# Side-chain swaps in a nanobody against a YdhG-like protein

The target is a YdhG-like domain-containing protein from Eubacteriales: MEKLRGLILDCSPDITEKISWGMATFVLNGNLVHFSSQKRHLGFHPTPSAIKAFADQLGEYSYSKGTVQFPYDKPMPYDPIRKMVLFRVEEQQKK

The starting binder is a nanobody (VHH): QVQLQESGGGLEQAGDSLRLSCAASGLLDEDDIIGWFRQAPGKEREFVAYILVIDDSTYYTNSVKGRFTISRDNAKNTVYLQMNSLKPEDTAVYYCARRDLDGDSDDDDEYTYWGQGTQVTVSS

The predicted pose of the binder on its target:
């Protein structure tokens, strides 16, 4: 989680971090992304717009309209995560 | 408007068990999170547990881990909090809440729907 946290915070100097509902929550002009730590996987909640925009890069992972699941027994896909966070940063900055 | 109704609160002795129910009146989205919070007199409302609608994954605050279990009955559109090995410090008003994680408001409460609360009192 520390490497992932650092990656997310590096996407913009305006990103802040809080705990909401026991989840790591990243904020830029509103909620940016959430992570839910589960027993066997990390839940990534970047909103439906980010998942729709990057769906063709998520083919090996289970995902819904608003959630992607990253199993702990596979390498964490830092590059797709970074791209989705940067996409969300752009959306929040346009608000 | 989504409505949440808690039930099952009451007066219990330390060591007893109690199950709370939270009935939702609206359609739950697979990306929703349902949770329980509690507020003791003179204290801030604190997070207790959540369940993800998508896969029933759960998470618990440390003080209840191993004693409380959150579960869901999709057919009844109801979430449960089974509370075992109750302690006097579990005394609080328990609130069910639904949160839409797709919301991007600066105020988390704009995308959180709260029930009215149910009182749980645990005597020593």
């Amino acid at each position: 989680m520390e490497k992932l946290r650092g990656l997310i915070l590096d996407c913009s100097p305006d990103i802040t971090e809080k705990i909401s509902w026991g989840m790591a929550t990243f904020v830029l002009n509103g909620n940016l992304v959430h992570f839910s730590s589960q027993k066997r996987h990390l839940g990534f909640h970047p909103t439906p717009s980010a998942i729709k925009a990057f769906a063709d890069q998520l083919g090996e992972y289970s995902y819904s309209k608003g959630t992607v699941q990253f199993p702990y027994d596979k390498p964490m896909p830092y590059d797709p995560i970074r791209k989705m966070v940067l996409f969300r940063v752009e959306e929040q900055q346009k608000k | 408007q989504v409505q949440l109704q808690e039930s099952g609160g009451g007066l219990e002795q330390a060591g007893d068990s109690l199950r709370l129910s939270c009935a939702a009146s609206g359609l739950l989205d697979e990306d929703d999170i349902i949770g329980w919070f509690r507020q003791a007199p003179g204290k801030e409302r604190e997070f207790v547990a959540y369940i993800l609608v998508i896969d029933d994954s759960t998470y618990y605050t440390n003080s209840v881990k191993g004693r409380f279990t959150i579960s869901r009955d999709n057919a009844k559109n109801t979430v449960y909090l089974q509370m075992n090995s109750l302690k006097p410090e579990d005394t609080a008003v328990y609130y069910c809440a639904r949160r839409d994680l797709d919301g991007d408001s600066d105020d988390d409460d704009e995308y959180t729907y709260w029930g009215q609360g149910t009182q749980v009192t645990v005597s020593s």

On the target, the site includes a loop carrying W21 and G22, strand residues such as M23, H34, H45 and Q69, and a second loop running from S62 to T67. The nanobody surrounds target W21 with framework and CDR side chains, meets the 62–67 loop with CDR1 and CDR2, and extends an acidic CDR3 toward target K18 and K95.

All structures and outcomes here are computed, not measured in an experiment. Numbering is sequential along each chain and follows no antibody scheme. Every swap is in the binder, and each design is built on the best one so far, the incumbent.

## CDR1 and CDR2 along the target's loops

I54F is predicted to improve binding. Isoleucine at this CDR2 position rests only on target T67, whereas phenylalanine spreads across Y63, S64, T67 and Q69. Binder E30 also gains a hydrogen bond to the backbone of target K65. A broad, flat ring probably covers this surface better than a short branched chain, and F54 is carried forward.

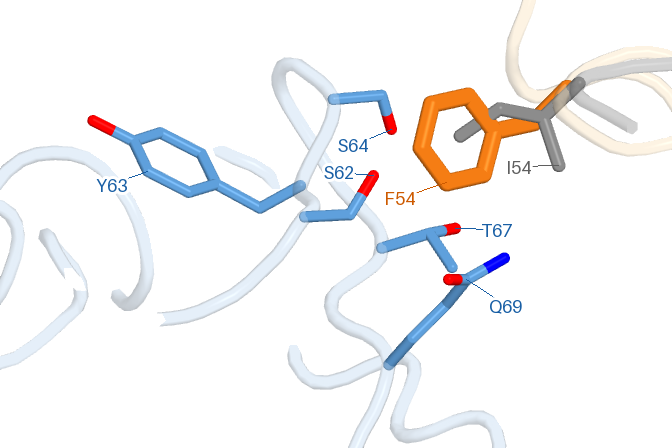
I54F beside target S62, Y63, S64, T67 and Q69, with the old side chain in gray, the new one in orange and target residues in blue. The close-ups each come from a single predicted structure, whose polar contacts are dashed; the text follows the consensus of the predictions, so the two can differ.

Judged against the incumbent, the D31E/Y50L design's predicted hold on the target is far looser. In CDR1, D31 hydrogen-bonds to target S64, T67 and the G66 backbone. In CDR2, Y50 lies against target W21 and M23 and bonds to Q38. The altered binder cannot be placed reliably, so there are no new contacts to read and neither swap can be singled out.

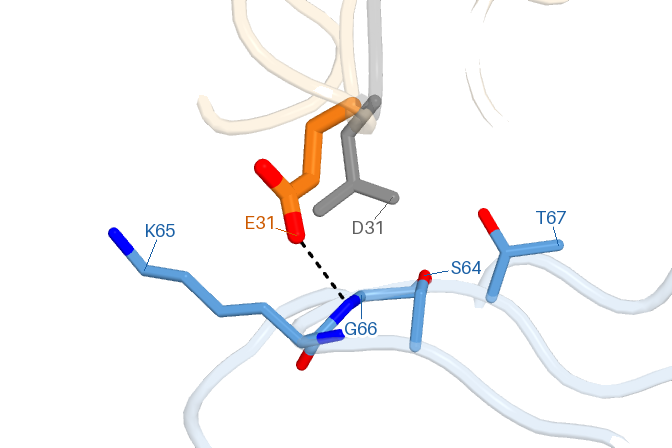
D31E shown with target S64, K65, G66 and T67.

Given D31T/L52T/Y59I, the model would expect diminished binding. T31 merely leans on target K65, giving up the aspartate's hydrogen bonds. In CDR2, T52 loses leucine's faint touch on target H45 and T67, while I59 reaches beyond target G22 to M23 and S36. Binder E30 also leaves target S64, and binder Y50 loses its bond to target Q38. The added packing apparently fails to pay for these losses.

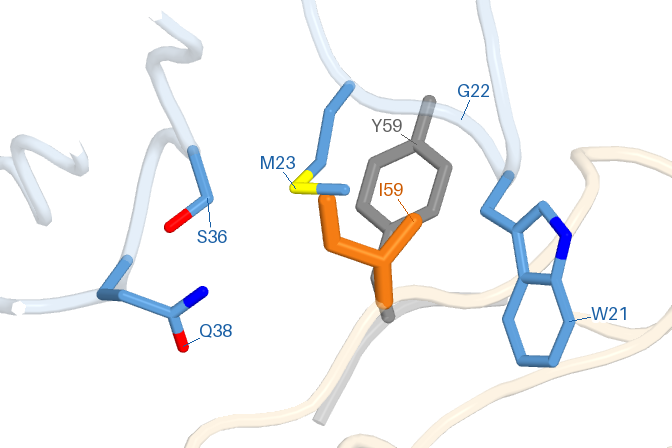
Y59I among target W21, G22, M23, S36 and Q38.

The short version for D31H/Y50N: likely much worse binding. Histidine puts a bulky ring where a small carboxylate bonds to the target's 62–67 loop, and asparagine removes the aromatic face beside target W21 and M23. Either could be costly, but the prediction yields no trustworthy complex in which to check.

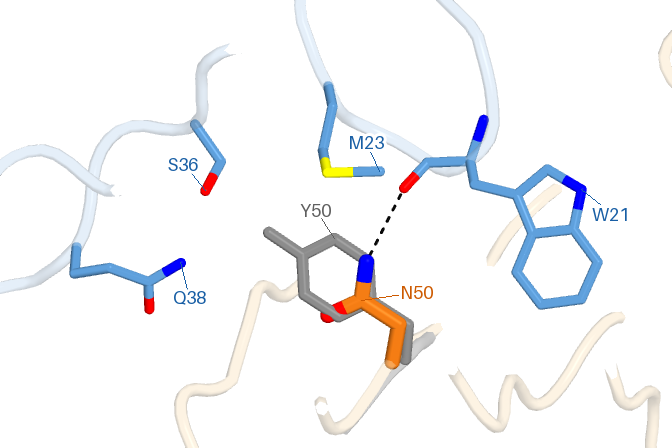
Y50N with target W21, M23, S36 and Q38.

## CDR3 and the surroundings of target W21

T58I/D102E/D106A in the binder: likely on par with the incumbent. CDR2 position 58 bonds to target Q38 through its backbone, which isoleucine does too. In CDR3, E102 stays on target P48 and adds a salt bridge to K65, while A106 only grazes target K18, G30 and N31 where aspartate sits against G30. Gains and losses may cancel, or all may be minor. The incumbent stays.

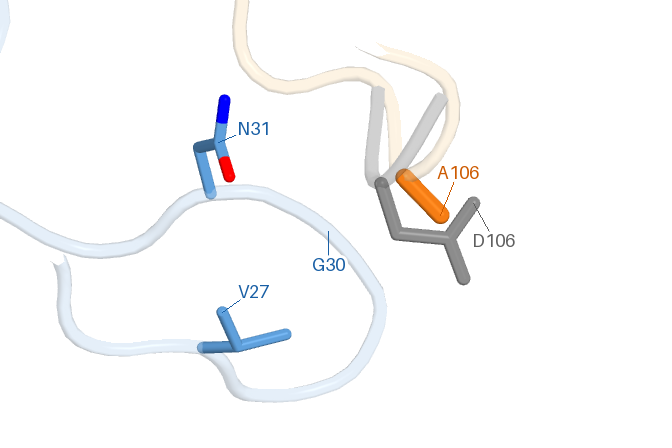
D106A near target V27, G30 and N31.

I33V/Y50W/Y111I improves predicted binding. W50 keeps the packing on target W21 and M23, adds S36, and trades the Q38 hydrogen bond for one to the W21 backbone. The smaller V33 in CDR1 retains target W21 but lets go of M23, and CDR3 position 111, previously without a steady partner, brushes target N31. Elsewhere, binder D102 gains a salt bridge to target K65 and framework F47 leaves target G22. The indole is a plausible contributor, but the credit cannot be divided, and all three swaps enter the incumbent.

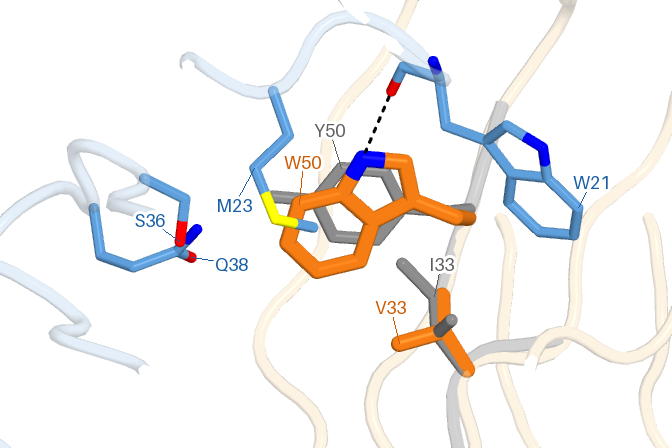
Y50W and I33V with target W21, M23, S36 and Q38.

Next to the incumbent, the T112I design's modelled hold is neither firmer nor looser. This CDR3 threonine only skims target W21, and isoleucine finds no lasting contact. Binder D106 comes off target V27 and binder D108 loses its salt bridge to target K18, which suggests that neither contact is decisive. The swap is not kept.

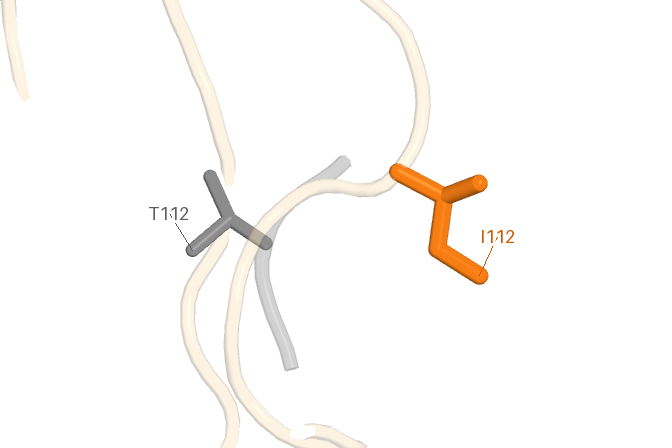
T112I, with the old binder laid onto the new pose and no target residue close enough to draw.

## The CDR2 face and the middle of CDR3

With F54L, the model expects sharply diminished binding. Phenylalanine covers target Y63, S64 and T67 in this incumbent, but leucine ends up against P48 and K65. Binder D55 loses its bond to target Q69, and binder D104 and D106 lose contacts with target N31 and G30, though framework F47 regains target G22. Changes this widespread from a single swap suggest that the ring helps set how the whole nanobody sits.

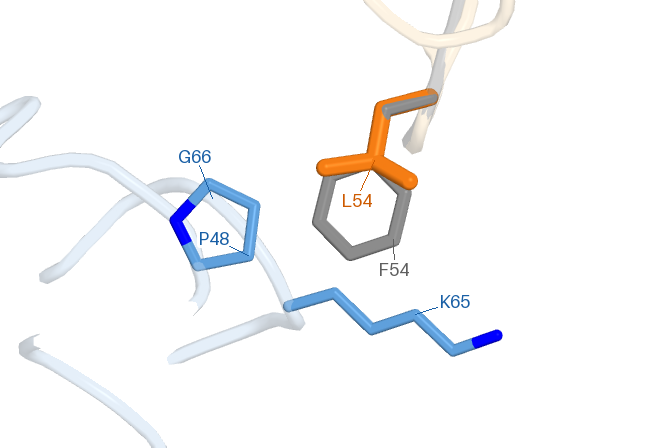
F54L with target P48, K65 and G66, the old binder laid onto the new pose.

In short, W50Y/D102N is expected to bind better. Tyrosine returns to position 50, restoring the bond to target Q38 while giving up S36 and the bond to the W21 backbone. N102 stays on target P48 without the salt bridge to K65. Binder V33 now reaches target M23, and binder D104 bonds to target Q92. Removing a charge from a very acidic loop may help, but the pair does not show which swap is responsible, or whether tyrosine beats tryptophan. Both are carried forward.

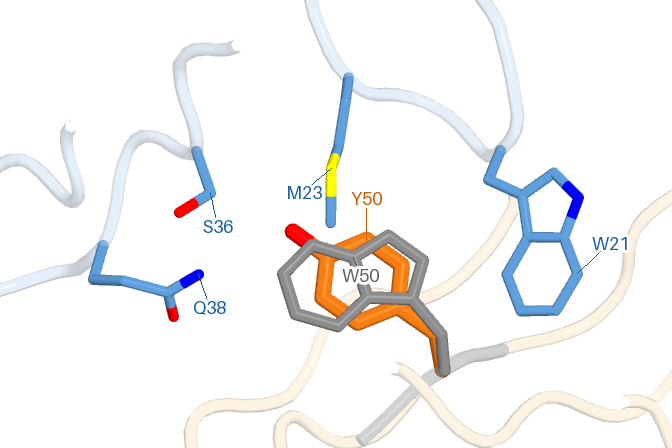
W50Y beside target W21, M23, S36 and Q38.

I34M/F54V likely makes a poorer binder than the incumbent. CDR1 position 34 has only a glancing contact with target W21, whichever residue it holds. At position 54, broad coverage of target Y63, S64, T67 and Q69 shrinks to a light touch on S64 and T67. Valine's short reach is the more probable cause.

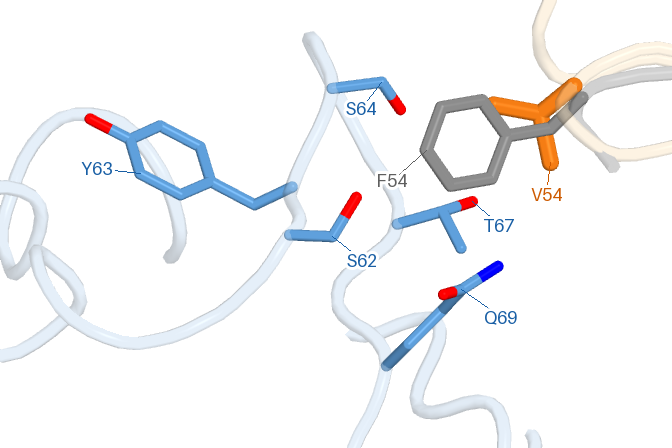
F54V with target S62, Y63, S64, T67 and Q69.

S105G has no appreciable effect on predicted binding. This CDR3 residue bonds to target N31 through its main chain, so glycine can do the same job. Binder R99 gains a bond to target H34, while binder D104 loses its bonds to target N31 and Q92, and binder D106 its bond to target K18. The loop seems able to rearrange at little cost, and serine stays.

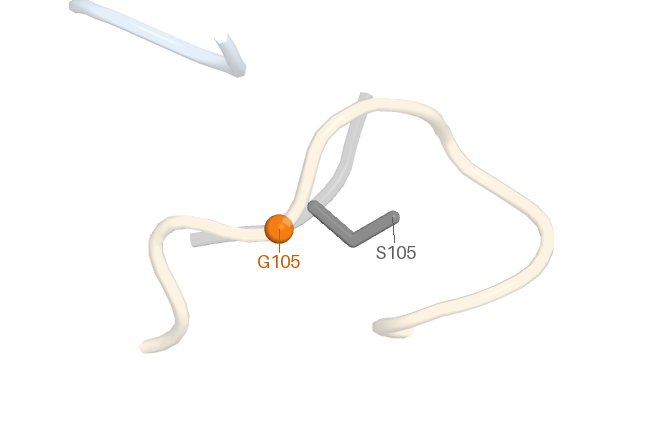
S105G, with no target residue near enough to be drawn.

Compared with the incumbent, Y50I/D55H/D106S has a far looser computed hold. I50 still touches target W21 and M23 but has no hydroxyl for Q38. In CDR2, H55 remains against target Q69 but exchanges the aspartate's bonds to H41 and Q69 for one to S62. S106 preserves the old contacts with target K18, V27 and G30. Binder T112 settles onto target W21, and binder R99 loses its bond to the target S20 backbone. The contacts point toward positions 50 and 55 without separating them.

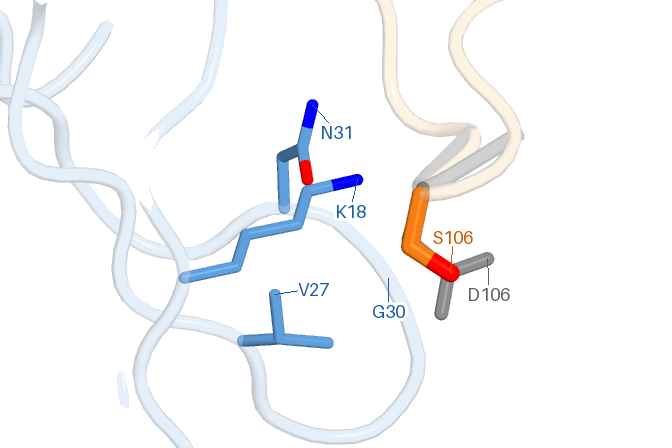
D106S with target K18, V27, G30 and N31.

## The target's 62–67 loop and the CDR3 rim

Given D29V/D31E, the model would expect greatly diminished binding. In CDR1, V29 forfeits a salt bridge to target K65 and finds nothing in return. E31 lies against target K65 and G66 and keeps the G66 backbone bond, but loses S64 and T67. Binder E30 also loses its bond to the target K65 backbone. Since glutamate keeps the charge, aspartate's shorter length looks important for those hydrogen bonds, though D29V may share the blame.

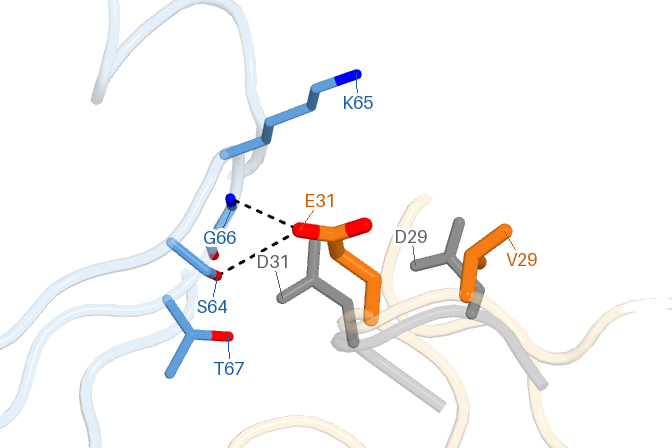
D31E and D29V beside target S64, K65, G66 and T67.

The short version for F54H/S57L: predicted binding is far worse. Histidine retains only target S64 from the patch that phenylalanine covers. In CDR2, L57 keeps serine's contact with target Q38 and adds Q69. Binder V33, Y50 and Y59 lose their respective contacts with target M23, Q38 and G22. A smaller, more polar ring appears to be a poor substitute at 54, although the larger leucine could also disturb the fit.

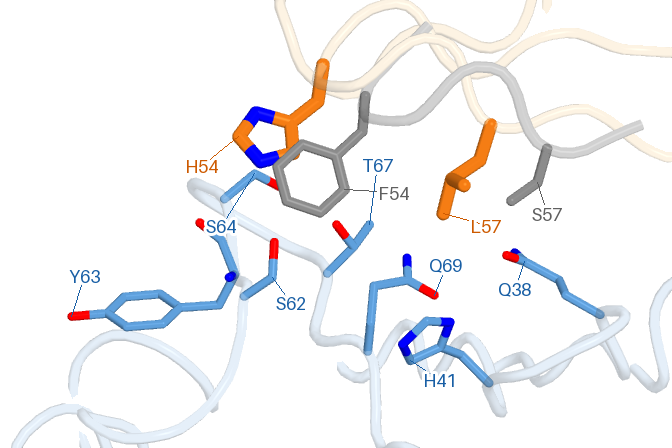
F54H and S57L with target Q38, H41, Y63, S64, T67 and Q69.

V33F/R99V/D104Q is predicted to bind about as well as the incumbent. F33 adds target H45 to its contacts with W21 and M23. In CDR3, V99 stays on target W21 but cannot make arginine's bonds to S20. Q104 still bonds to the target N31 backbone, loses Q92, and replaces the K95 salt bridge with a hydrogen bond. Binder S105 and D106 shed contacts too, while framework F47 picks up target G22. Extra packing may offset the polar losses, but the swaps are not adopted.

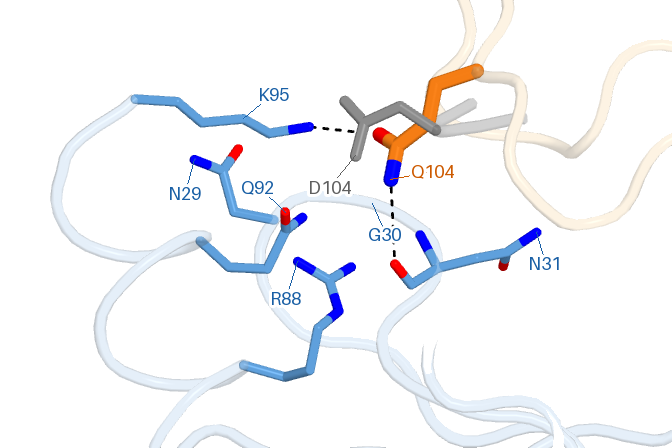
D104Q among target N29, G30, N31, R88, Q92 and K95.

D31S/D108N severely weakens predicted binding. Neither new residue holds a steady contact, so position 31 loses target S64, G66 and T67, and CDR3 position 108 loses target K18 and S20. Binder E30 and D106 also lose contacts, although binder R99 gains a bond to target H34. The K18 salt bridge disappears without penalty in the T112I design, which makes D31S the stronger suspect.

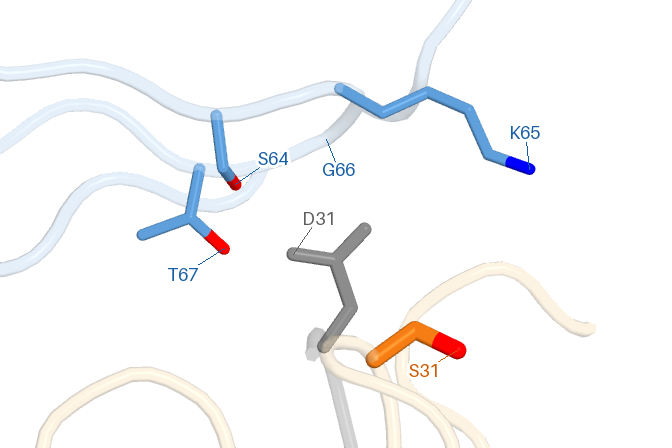
D31S with target S64, K65, G66 and T67.

## The tip of CDR2

Judged against the incumbent, F54V alone has a looser predicted hold. Valine reaches target T67 but leaves Y63, S64 and Q69 uncovered, much like the starting isoleucine. This swap is therefore enough to produce a setback like that of I34M/F54V.

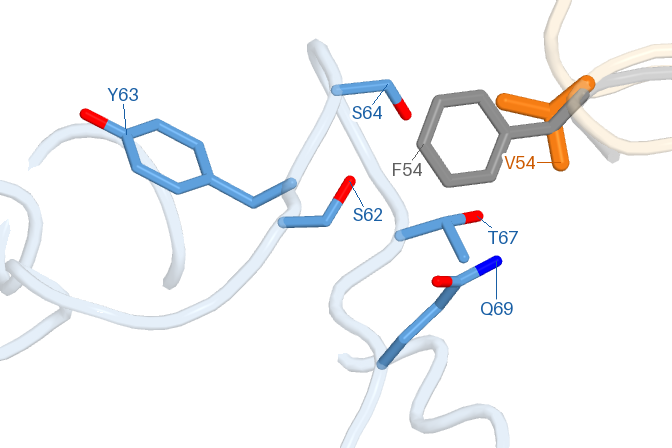
F54V as a single swap, with target S62, Y63, S64, T67 and Q69.

Given V53I, the model expects essentially unaltered binding. Although this CDR2 position is next to binder F54, neither valine nor isoleucine engages the target in a sustained way, so the extra carbon presumably has nothing to act on. Valine stays.

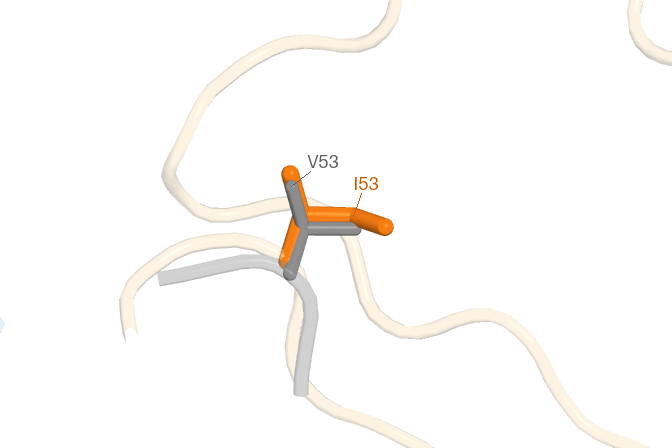
V53I, with no target residue close enough to show.

## The whole interface

The best design overall is the one produced by W50Y/D102N. It differs from the start by I33V/I54F/D102N/Y111I, with position 50 back at tyrosine. It is predicted to bind far better than the starting nanobody, with moderate confidence in the modelled interface.

Its sequence is: QVQLQESGGGLEQAGDSLRLSCAASGLLDEDDVIGWFRQAPGKEREFVAYILVFDDSTYYTNSVKGRFTISRDNAKNTVYLQMNSLKPEDTAVYYCARRDLNGDSDDDDEITYWGQGTQVTVSS

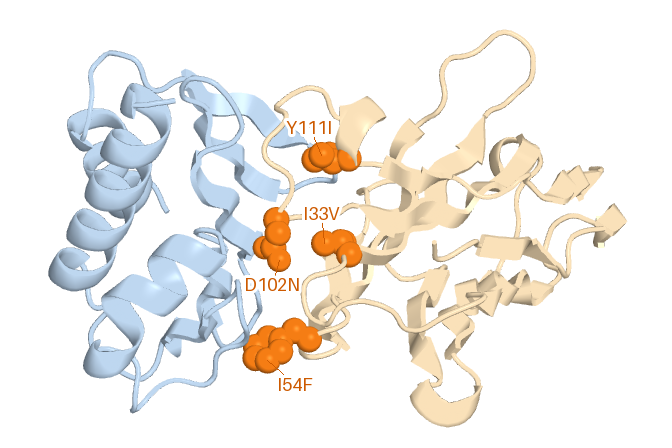
The final complex, with the target in pale blue, the binder in pale orange and the side chains that differ from the start as orange spheres.

The predictions most clearly favor phenylalanine at binder position 54, spread over target Y63, S64, T67 and Q69. They also favor aspartate at binder position 31, bonded into the same target loop, and a large aromatic at position 50, tyrosine or tryptophan, against target W21 and M23. These latter preferences are less certain, because every swap at 31 or 50 comes with others. Binder V33, F37, F47, A97 and R99 complete the enclosure of target W21, though F37, F47 and A97 are never varied.

CDR3 looks more forgiving, since several of its polar contacts come and go with little predicted effect, and an added salt bridge is no guarantee of a gain. What the predictions argue against is an aliphatic residue or histidine at 54, a nonaromatic residue at 50, and any change to the length or charge of the aspartate at 31.